# Fitting an antibody Fv to a Bacillales DUF2187 domain-containing protein

This site on a DUF2187 domain-containing protein from Bacillales asks a binder to satisfy several kinds of chemistry at once. Hydrophobic side chains and backbone groups lie along its strands, a loop presents a tyrosine and a histidine, and both acids and lysines lie nearby. All structures here were modeled, so every effect on binding is a prediction rather than a measurement.

Target sequence: MLVKAKDFKAGMIIELEMMASYHASKNKVTKVVEIEEDVFYSEGDKEVMVDFIDYETKKGGVIILNPLQDYILVNG

Starting Fv: VH: QVQLKQSGPGLVAPSQSLSITCTVSGFSLTGLTVSWVRQPPGKGLEWLGVIFTDGIKYYNSALKSRLTISKDNSKSQVFLKMNSLQSEDTARYYCASAELGKTPLAYWGQGTSVTVSA VL: DVLMTQSPLSLPVSLGDQASISCRSSQSLVDSDGYTYLEWYLQKPGQSPKLLIYKASNRASGVPNRFSGSGSGTDFTLKISRVEAEDLGVYYCFQDFSFNPTFGGGTKLEIK

Folding the sequences together gives this model.
């Protein structure tokens, strides 16, 4: 049920807690996203780059996450 | 009053890296979101990415492989690093900030002119 | 991504005229919170951009009330009721709705 960001694989459906918009909004919302690319992680990396598509709107983005943070895997 | 001051190189050789520092005064960086925006000479504005108060970042998808945005709250500094510069990266680079929960990009740095030439 | 189309590219005016600048987005900018994430910025020659309008119609602090923003969904207008010399420059609309925020191409407000 949980998966670390460093272990994300293309096709995983993940719940991300995100800001509602990029500017000034302070509300966090849970968005369901599909991971587009396998995450590249080397031991000791402090960040991972995650390509995602918002499952509802089909809009893609790039978010930078902590590789050791756990996330809910919806389709796993 | 929130002020953003930028520093960094003006002339960069092709394939080199760009590093720009945005120093914030008049407000705690822990309460600001900071975005980077560039403007090629005579052209419009292009958003590059944002770093939020809690350190979450989002990057422009077209530039993601070459960008790093980071910050040091204790020094009130936000950093832009961009690798593998080419002539089309010649632009004026701005940092801009918003207070979380308030108006969007209300505070802008003076901009850093970056020329990529052989 | 969301395309932002501005018109006209150039808007020559006399001081004291009303000016109207159009911006159209390729999709609705209304988010799930009910707000519209459309902003207007002015860039005067040699200066950094300055925020004028946010959430389609709210004036930023210190912006004169001769500036007004309006619009719905995908069609937005910035109006200046009486153009003054300090209003000259390039106006940009900006969407902060998508995960790749984008600016319009700009409208240059200039003296006839």
């Amino acid at each position: 049920m949980l998966v670390k960001a460093k272990d994300f694989k293309a096709g995983m459906i993940i719940e991300l807690e995100m800001m509602a918009s990029y500017h000034a909004s302070k509300n966090k919302v849970t968005k369901v996203v599909e991971i587009e690319e396998d995450v590249f992680y080397s031991e000791g990396d402090k960040e991972v780059m995650v390509d995602f598509i918002d499952y509802e709107t089909k809009k893609g983005g790039v978010i930078i996450l902590n590789p050791l943070q756990d996330y809910i895997l919806v389709n796993g | 009053q929130v002020q953003l001051k930028q520093s960094g190189p003006g002339l960069v050789a092709p394939s080199q890296s760009l590093s720009i520092t945005c120093t914030v005064s008049g407000f705690s960086l822990t309460g600001l979101t900071v975005s980077w925006v560039r403007q090629p000479p005579g052209k419009g504005l292009e958003w590059l990415g944002v770093i939020f108060t809690d350190g979450i970042k989002y990057y422009n998808s077209a530039l993601k492989s070459r960008l790093t945005i980071s910050k040091d709250n204790s020094k009130s500094q936000v950093f832009l690093k961009m690798n593998s510069l080419q002539s089309e990266d010649t632009a004026r680079y701005y940092c801009a900030s918003a207070e979380l929960g308030k108006t969007p990009l209300a505070y802008w740095g003076q901009g850093t002119s970056v020329t990529v030439s052989a | 991504d969301v395309l932002m189309t501005q018109s006209p590219l150039s808007l020559p005016v006399s001081l004291g005229d009303q000016a109207s600048i159009s911006c159209r987005s390729s999709q609705s900018l209304v988010d799930s919170d009910g707000y519209t994430y459309l902003e207007w910025y002015l860039q005067k020659p040699g200066q950094s951009p300055k925020l004028l309008i946010y959430k389609a119609s709210n004036r930023a602090s210190g912006v004169p009330n001769r500036f007004s923003g309006s619009g719905s969904g995908t069609d937005f207008t910035l109006k200046i009721s009486r153009v003054e010399a300090e209003d000259l420059g390039v106006y940009y609309c900006f969407q902060d709705f998508s995960f790749n925020p984008t600016f319009g191409g700009g409208t240059k407000l200039e003296i006839k």

Numbering runs sequentially along each chain, not by an antibody scheme. Binder residues carry HC (heavy chain) or LC (light chain), and unprefixed residues belong to the target.

At the start, HC K57 and HC Y59 paired backbone to backbone with I64 and V62, while both chains gathered around Y22. Each step was built on the best design so far and compared with it.

## Step 1: HC F52→Q, LC F97→W, LC F99→Y

HC F52 had rested against M19 and Y22, LC F97 had no steady contact, and LC F99 had touched M18, Y22, K31, F52, G60 and G61. The variant outperformed the start in silico, and all three substitutions were kept.

HC Q52 retained M19, while LC W97 lay against K59 and hydrogen-bonded to it through backbone. LC Y99 stayed on M18 and F52 and added a hydrogen bond to target D54. Tyrosine offers a hydroxyl without sacrificing the ring, which may have helped, although no substitution was tested alone.

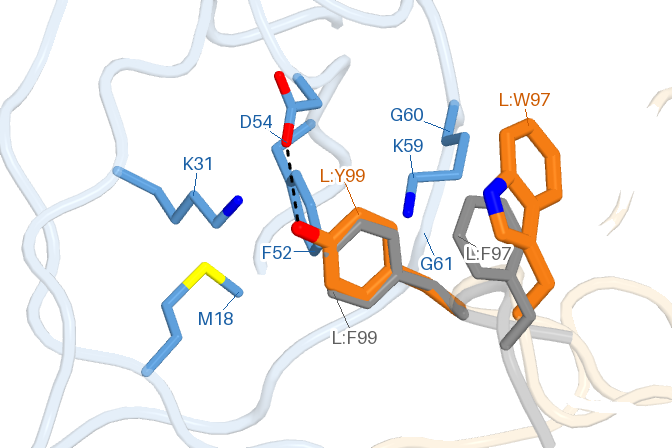
LC F99→Y and LC F97→W near target M18, F52, D54 and K59, with old side chains gray, new ones orange and target residues blue. In every panel, a dashed line is a polar contact in that particular model; the discussion ignores those that don't recur across predictions.

## Step 2: HC T33→K, HC Y59→E, LC Y99→W

HC T33 had grazed Y22 and A24, HC Y59 had covered M49 and I64, and LC Y99 had occupied the M18/F52 patch. In silico, this combination underperformed badly.

No reliable pose emerged, so the cause is uncertain. Tryptophan may have been too bulky for the patch, or glutamate unsuited to hydrophobic neighbors.

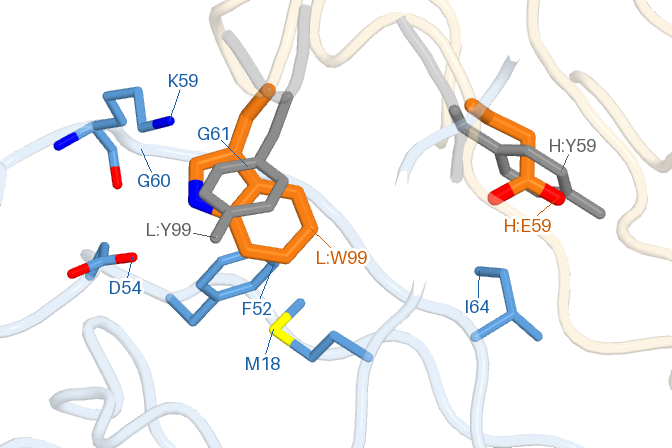
LC Y99→W and HC Y59→E, laid onto the earlier pose, near target M18, F52 and I64.

## Step 3: HC D54→Y, HC P104→Q, LC Y99→S

HC D54 had formed a salt bridge with K28, HC P104 had no steady partner, and LC Y99 had packed against M18 and F52. The result underperformed by a wide margin in silico.

Its placement was unresolved. Serine keeps a hydroxyl but lacks the ring's reach and surface, and losing the charge opposite K28 could have compounded the damage.

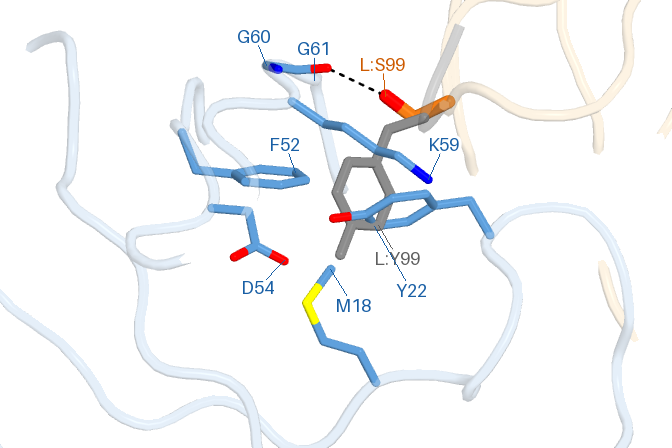
LC Y99→S beside target M18, Y22, F52 and D54.

## Step 4: HC Q52→F, HC G101→V, LC Y99→Q

HC Q52 had touched M19, HC G101 had shared a backbone hydrogen bond with A24, and LC Y99 had covered M18 and F52. These substitutions underperformed severely in silico.

The model could not place the Fv confidently. Since the starting design had accommodated HC F52, suspicion falls more on the branched valine or on replacing an aromatic ring with a flexible amide.

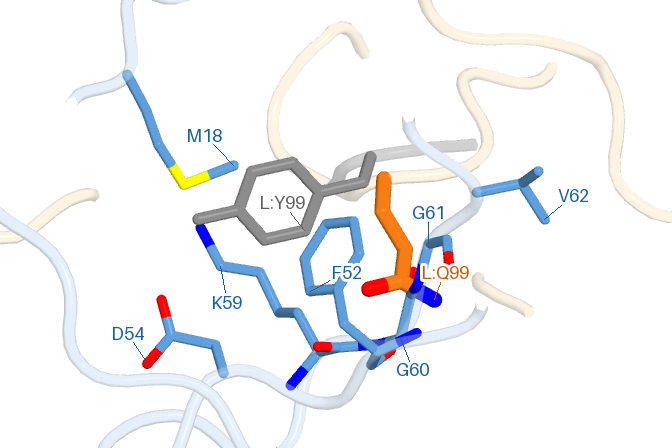
LC Y99→Q, superimposed on the earlier pose, near target M18, F52 and G60.

## Step 5: HC Y58→K, HC Y59→F, LC Y37→W

HC Y58 had lain against M18, F52 and I63, HC Y59 had met M49, V62 and I64, and LC Y37 had no steady contact. The design heavily underperformed in silico.

HC F59 preserved its predecessor's contacts and LC W37 reached Y22, but HC K58 only skimmed the surface. LC W97 also lost its hydrogen bond to K59. The likeliest cost was exchanging a ring for a charge on a hydrophobic patch.

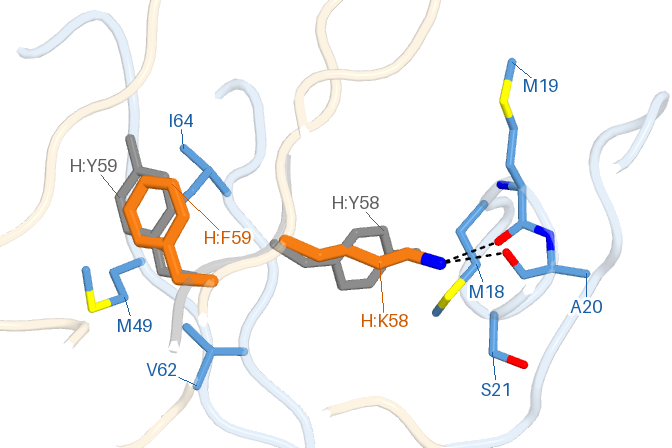
HC Y58→K and HC Y59→F near target M18, M49, V62 and I64.

## Step 6: HC T33→I, HC V50→F, LC E39→D

HC T33 had brushed Y22 and A24, while HC V50 and LC E39 had no consistent contacts. The variant underperformed in silico.

HC I33 and HC F50 both packed against Y22, and LC D39 just reached H23. These added contacts do not explain the decline, though crowding around Y22 is possible.

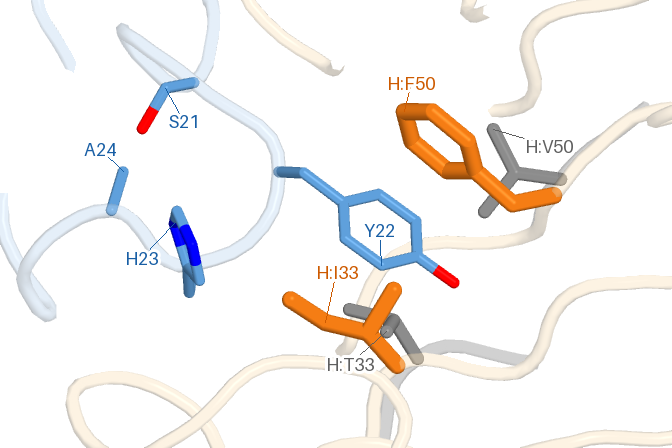
HC T33→I and HC V50→F beside target Y22 and H23.

## Step 7: HC P104→E, LC S98→D, LC N100→R

HC P104 had no steady partner, LC S98 had grazed K59, and LC N100 had grazed G60. This set outperformed the best design so far in silico and was carried forward.

LC D98 hydrogen-bonded to the G60 backbone, and LC R100 lay across G60 and G61 while forming a salt bridge with E36. Glycines leave a strand accessible, plausibly suiting a long side chain that can reach an acid beyond. HC E104 found no partner.

The pose also shifted. HC K64 gained a salt bridge with E37, HC G101 lost its bond to A24, and LC Y99 now bonded to the backbone of M19, A20 and G60. The gain may reflect this whole rearrangement.

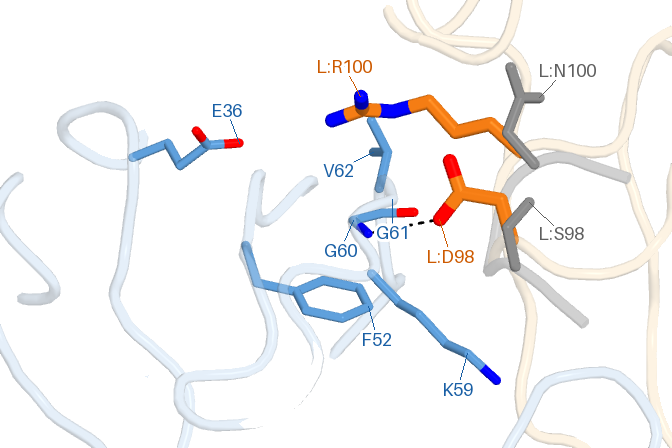
LC N100→R and LC S98→D near target E36, K59, G60 and G61.

## Step 8: LC D31→L, LC Y37→K, LC Y99→T

LC D31 and LC Y37 had both hydrogen-bonded to H23, with LC D31 also forming a salt bridge to K59. LC Y99 had nestled among M18, S21, Y22 and F52. The variant underperformed drastically in silico.

No dependable pose was found. Leucine cannot make aspartate's polar bonds and threonine cannot fill a tyrosine's space, so several anchors probably went together.

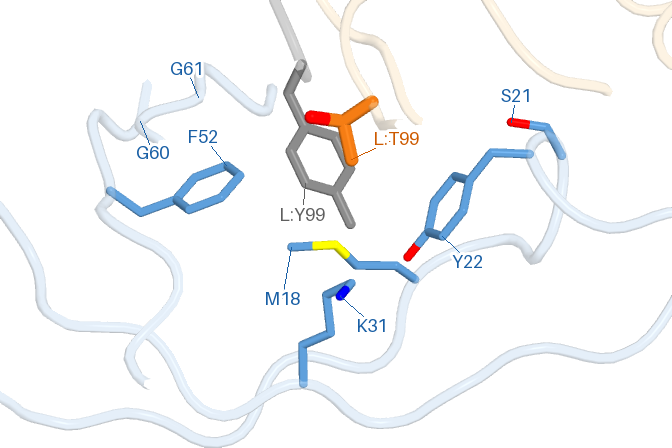
LC Y99→T among target M18, S21, Y22 and F52.

## Step 9: HC L100→E, LC D96→P, LC W97→Y

HC L100 had touched K26, LC D96 had touched Y22, and LC W97 had packed against and hydrogen-bonded to K59. Together the replacements underperformed in silico.

HC E100 met S25 and K26 without forming a salt bridge, and LC P96 stayed on Y22. LC Y97 kept the K59 packing but lost the hydrogen bond. A smaller ring or a proline-stiffened loop might account for the decline.

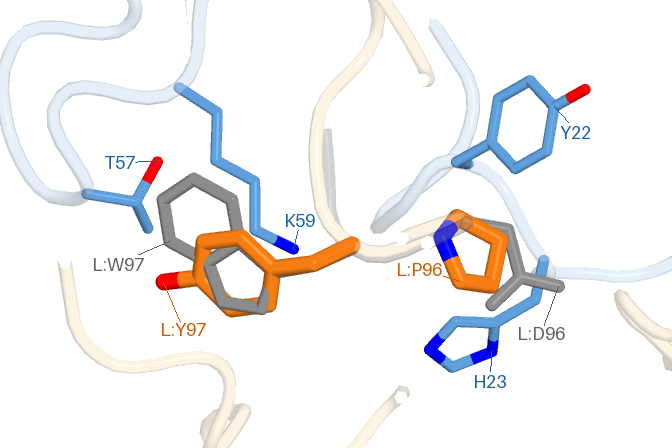
LC W97→Y and LC D96→P near target Y22, H23 and K59.

## Step 10: HC Y58→H, HC L100→S, LC D98→G

HC Y58 had covered M18, F52 and I63, HC L100 had leaned on K26, and LC D98 had bonded to the G60 backbone. In silico, the design underperformed by a long way.

HC H58 contacted Y22, F52 and I63 but left M18, and the other new residues made only glancing contact. The salt bridges to E37 and K59 disappeared too, suggesting that smaller side chains loosened the interface broadly.

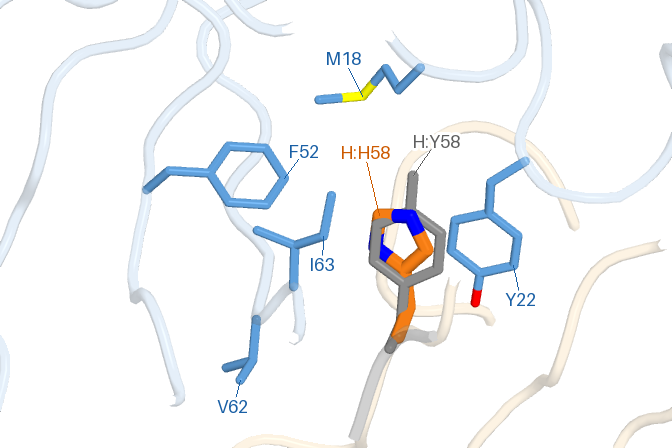
HC Y58→H beside target M18, Y22, F52 and I63.

## Step 11: HC Y58→S, HC G101→S, LC Y99→G

HC Y58 and LC Y99 had shared the M18/F52 patch, while HC G101 had lightly touched H23, A24 and S25. This variant greatly underperformed in silico.

It had no trustworthy pose. Removing both rings probably left too little surface to cover the patch.

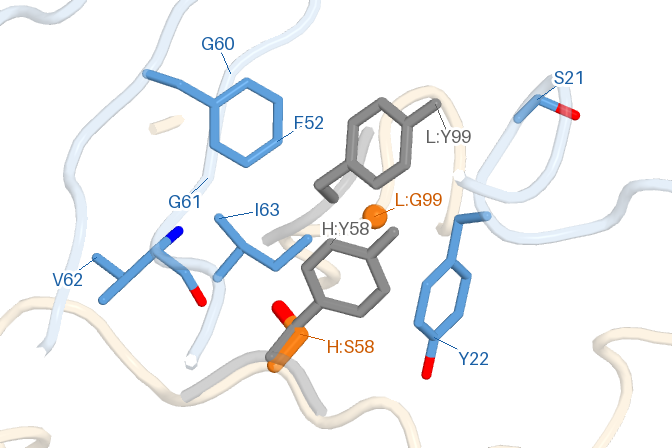
LC Y99→G and HC Y58→S, laid onto the earlier pose, near target Y22, F52 and I63.

## Step 12: HC Q52→D, LC W97→Y, LC P101→A

HC Q52 had hydrogen-bonded to the Y22 backbone, LC W97 had held K59, and LC P101 had packed against Y22. The combination underperformed sharply in silico.

The pose moved, and HC D52 met M19 and formed a salt bridge with K28. Neither LC Y97 nor LC A101 kept a steady contact, and the E37 bridge was lost. The new charge pair apparently could not offset these losses.

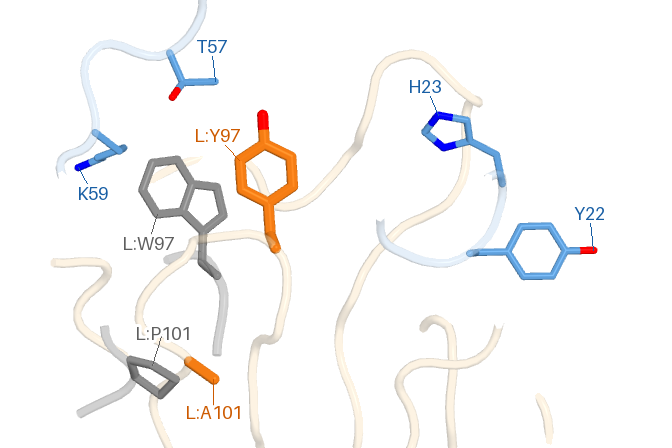
LC W97→Y and LC P101→A near target Y22 and K59.

## Step 13: HC D54→Y, HC Y58→L, LC Y99→G

HC D54 had paired with K28, and HC Y58 and LC Y99 had both lain on M18 and F52. The outcome in silico was a large underperformance.

The binding mode was undetermined. Leucine kept HC position 58 hydrophobic, but the simultaneous loss of the other ring and the acid prevents judging it alone.

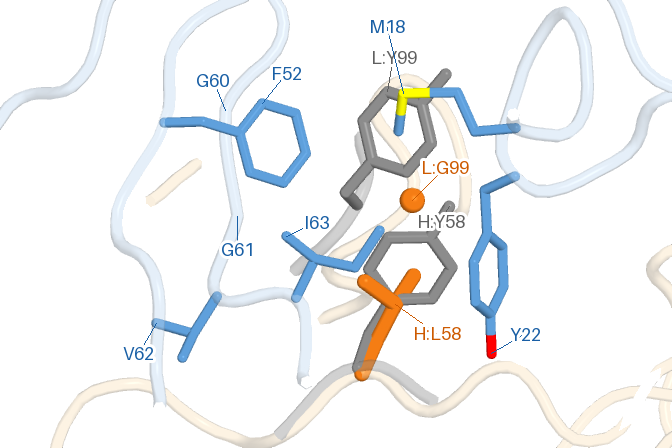
LC Y99→G and HC Y58→L, overlaid on the earlier pose, near target M18, F52 and I63.

## Step 14: HC K57→G, HC Y59→F, LC Y37→I

HC K57 had formed a salt bridge with E47 and paired with the I64 backbone, HC Y59 had paired with V62, and LC Y37 had bonded to H23. The design underperformed steeply in silico.

No convincing pose remained. HC F59 had preserved its contacts in step 5, so likelier causes are the glycine, which removed a charge and may have loosened the strand pairing, or the lost H23 bond.

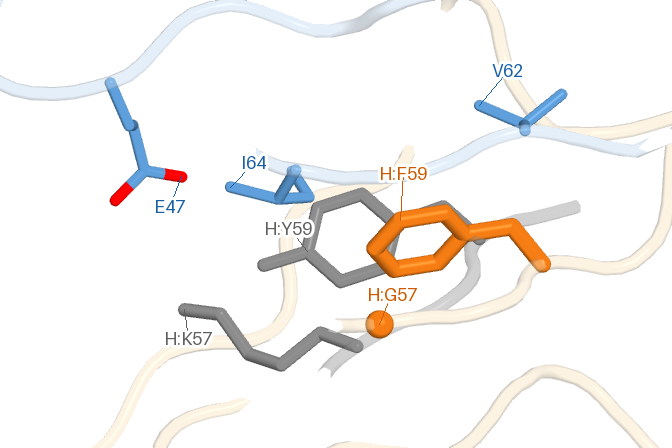
HC K57→G and HC Y59→F beside target E47, V62 and I64.

## Step 15: HC I56→Q, HC G101→E, LC D96→G

HC I56 had touched M18, K28 and I63, HC G101 had skimmed H23 through S25, and LC D96 had rested on Y22. The variant outperformed the best design so far in silico and replaced it.

HC Q56 kept I63 and added a hydrogen bond to the I64 backbone. HC E101 formed a salt bridge with K26 and a backbone hydrogen bond with S25. LC G96 made little contact, but LC F94 now reached Y22, perhaps using the vacated room. Any of these could have improved predicted binding.

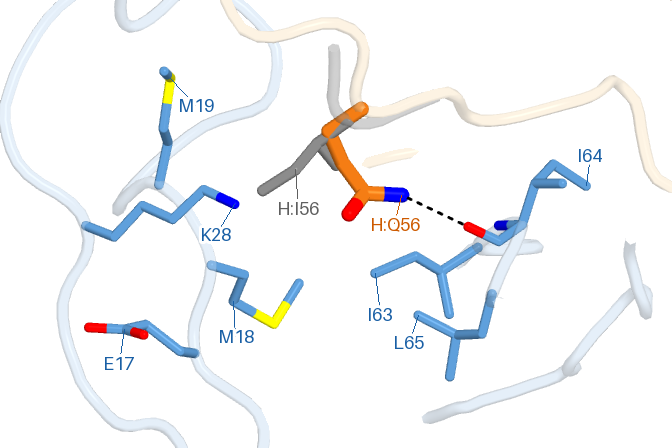
HC I56→Q near target M18, K28, I63 and I64.

## Step 16: HC T30→S, HC G31→S, HC K102→D

HC T30 and HC G31 had no steady contacts, and HC K102 had only brushed H23. In silico, the variant roughly matched the best design so far and was not adopted.

HC S31 grazed S25, while HC S30 and HC D102 had no lasting partners. Elsewhere, LC D98 traded its G60 bond for packing on K59. The substituted positions were probably too peripheral to matter much.

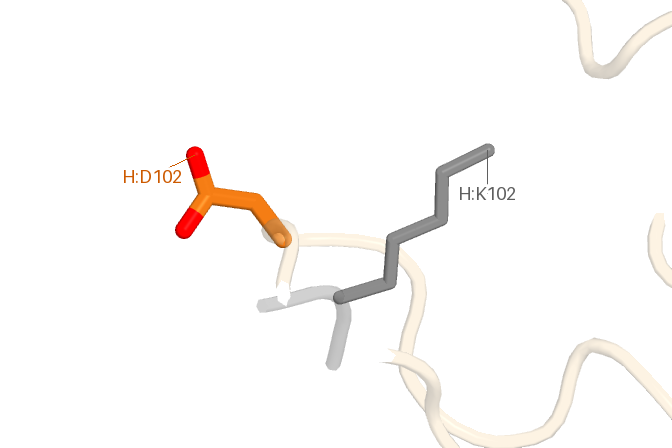
HC K102→D, with no target residue close enough to be drawn.

## Step 17: HC E101→G, LC G96→P, LC W97→Y

HC E101 had engaged S25 and K26, LC G96 had grazed Y22 and H23, and LC W97 had lain against K59. This set underperformed in silico.

HC G101 could not maintain the salt bridge. LC P96 touched Y22 while LC F94 lost it, and LC Y97 stayed on K59. The missing charge is a plausible cause, but the same LC pair also appeared in step 9's decline.

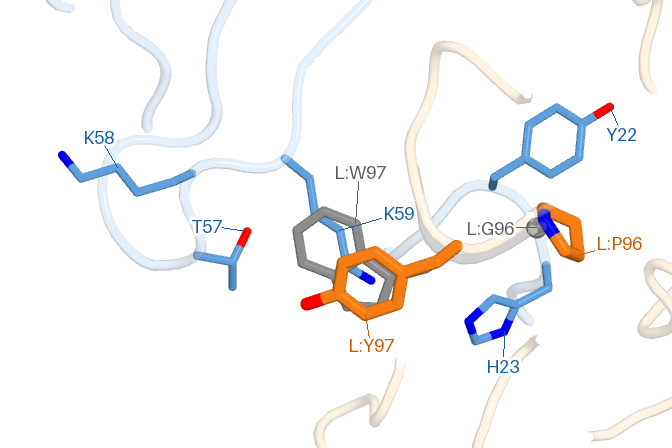
LC W97→Y and LC G96→P near target Y22, H23 and K59.

## The resulting design

The best design overall came from step 15 and included the substitutions of steps 1 and 7. It far outperformed the start in silico, with a confidently predicted interface.

Final Fv: VH: QVQLKQSGPGLVAPSQSLSITCTVSGFSLTGLTVSWVRQPPGKGLEWLGVIQTDGQKYYNSALKSRLTISKDNSKSQVFLKMNSLQSEDTARYYCASAELEKTELAYWGQGTSVTVSA VL: DVLMTQSPLSLPVSLGDQASISCRSSQSLVDSDGYTYLEWYLQKPGQSPKLLIYKASNRASGVPNRFSGSGSGTDFTLKISRVEAEDLGVYYCFQGWDYRPTFGGGTKLEIK

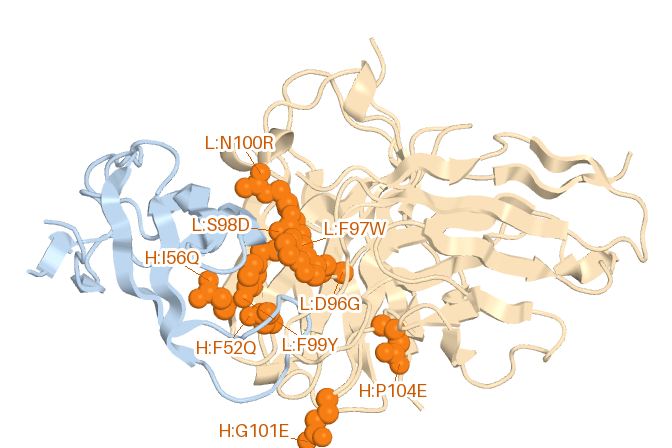
The whole final complex, with the target pale blue, the binder pale orange and side chains that differ from the start as orange spheres.

## What this target wants from a binder

The predictions favor aromatic cover for M18 and F52, supplied by HC Y58 and LC Y99. Every variant that replaced either tyrosine underperformed greatly, although always alongside other substitutions. They also favor tryptophan at LC 97 against K59, with HC V50, LC F94 and LC P101 around Y22.

Exposed target backbone appears to want hydrogen-bond partners. HC K57 and HC Y59 paired with I64 and V62, glutamines at HC 52 and HC 56 reached the Y22 and I64 backbones, and LC D98 and LC R100 engaged G60.

Around this core, the models favor matched charges: acids at HC 54, HC 101 and LC 31 for K28, K26 and K59, and bases at HC 57, HC 64 and LC 100 for E47, E37/D51 and E36. They argue against replacing the central tyrosines, adding bulk at HC 33 and HC 50 together, combining proline at LC 96 with tyrosine at LC 97, or giving up established packing for a new salt bridge.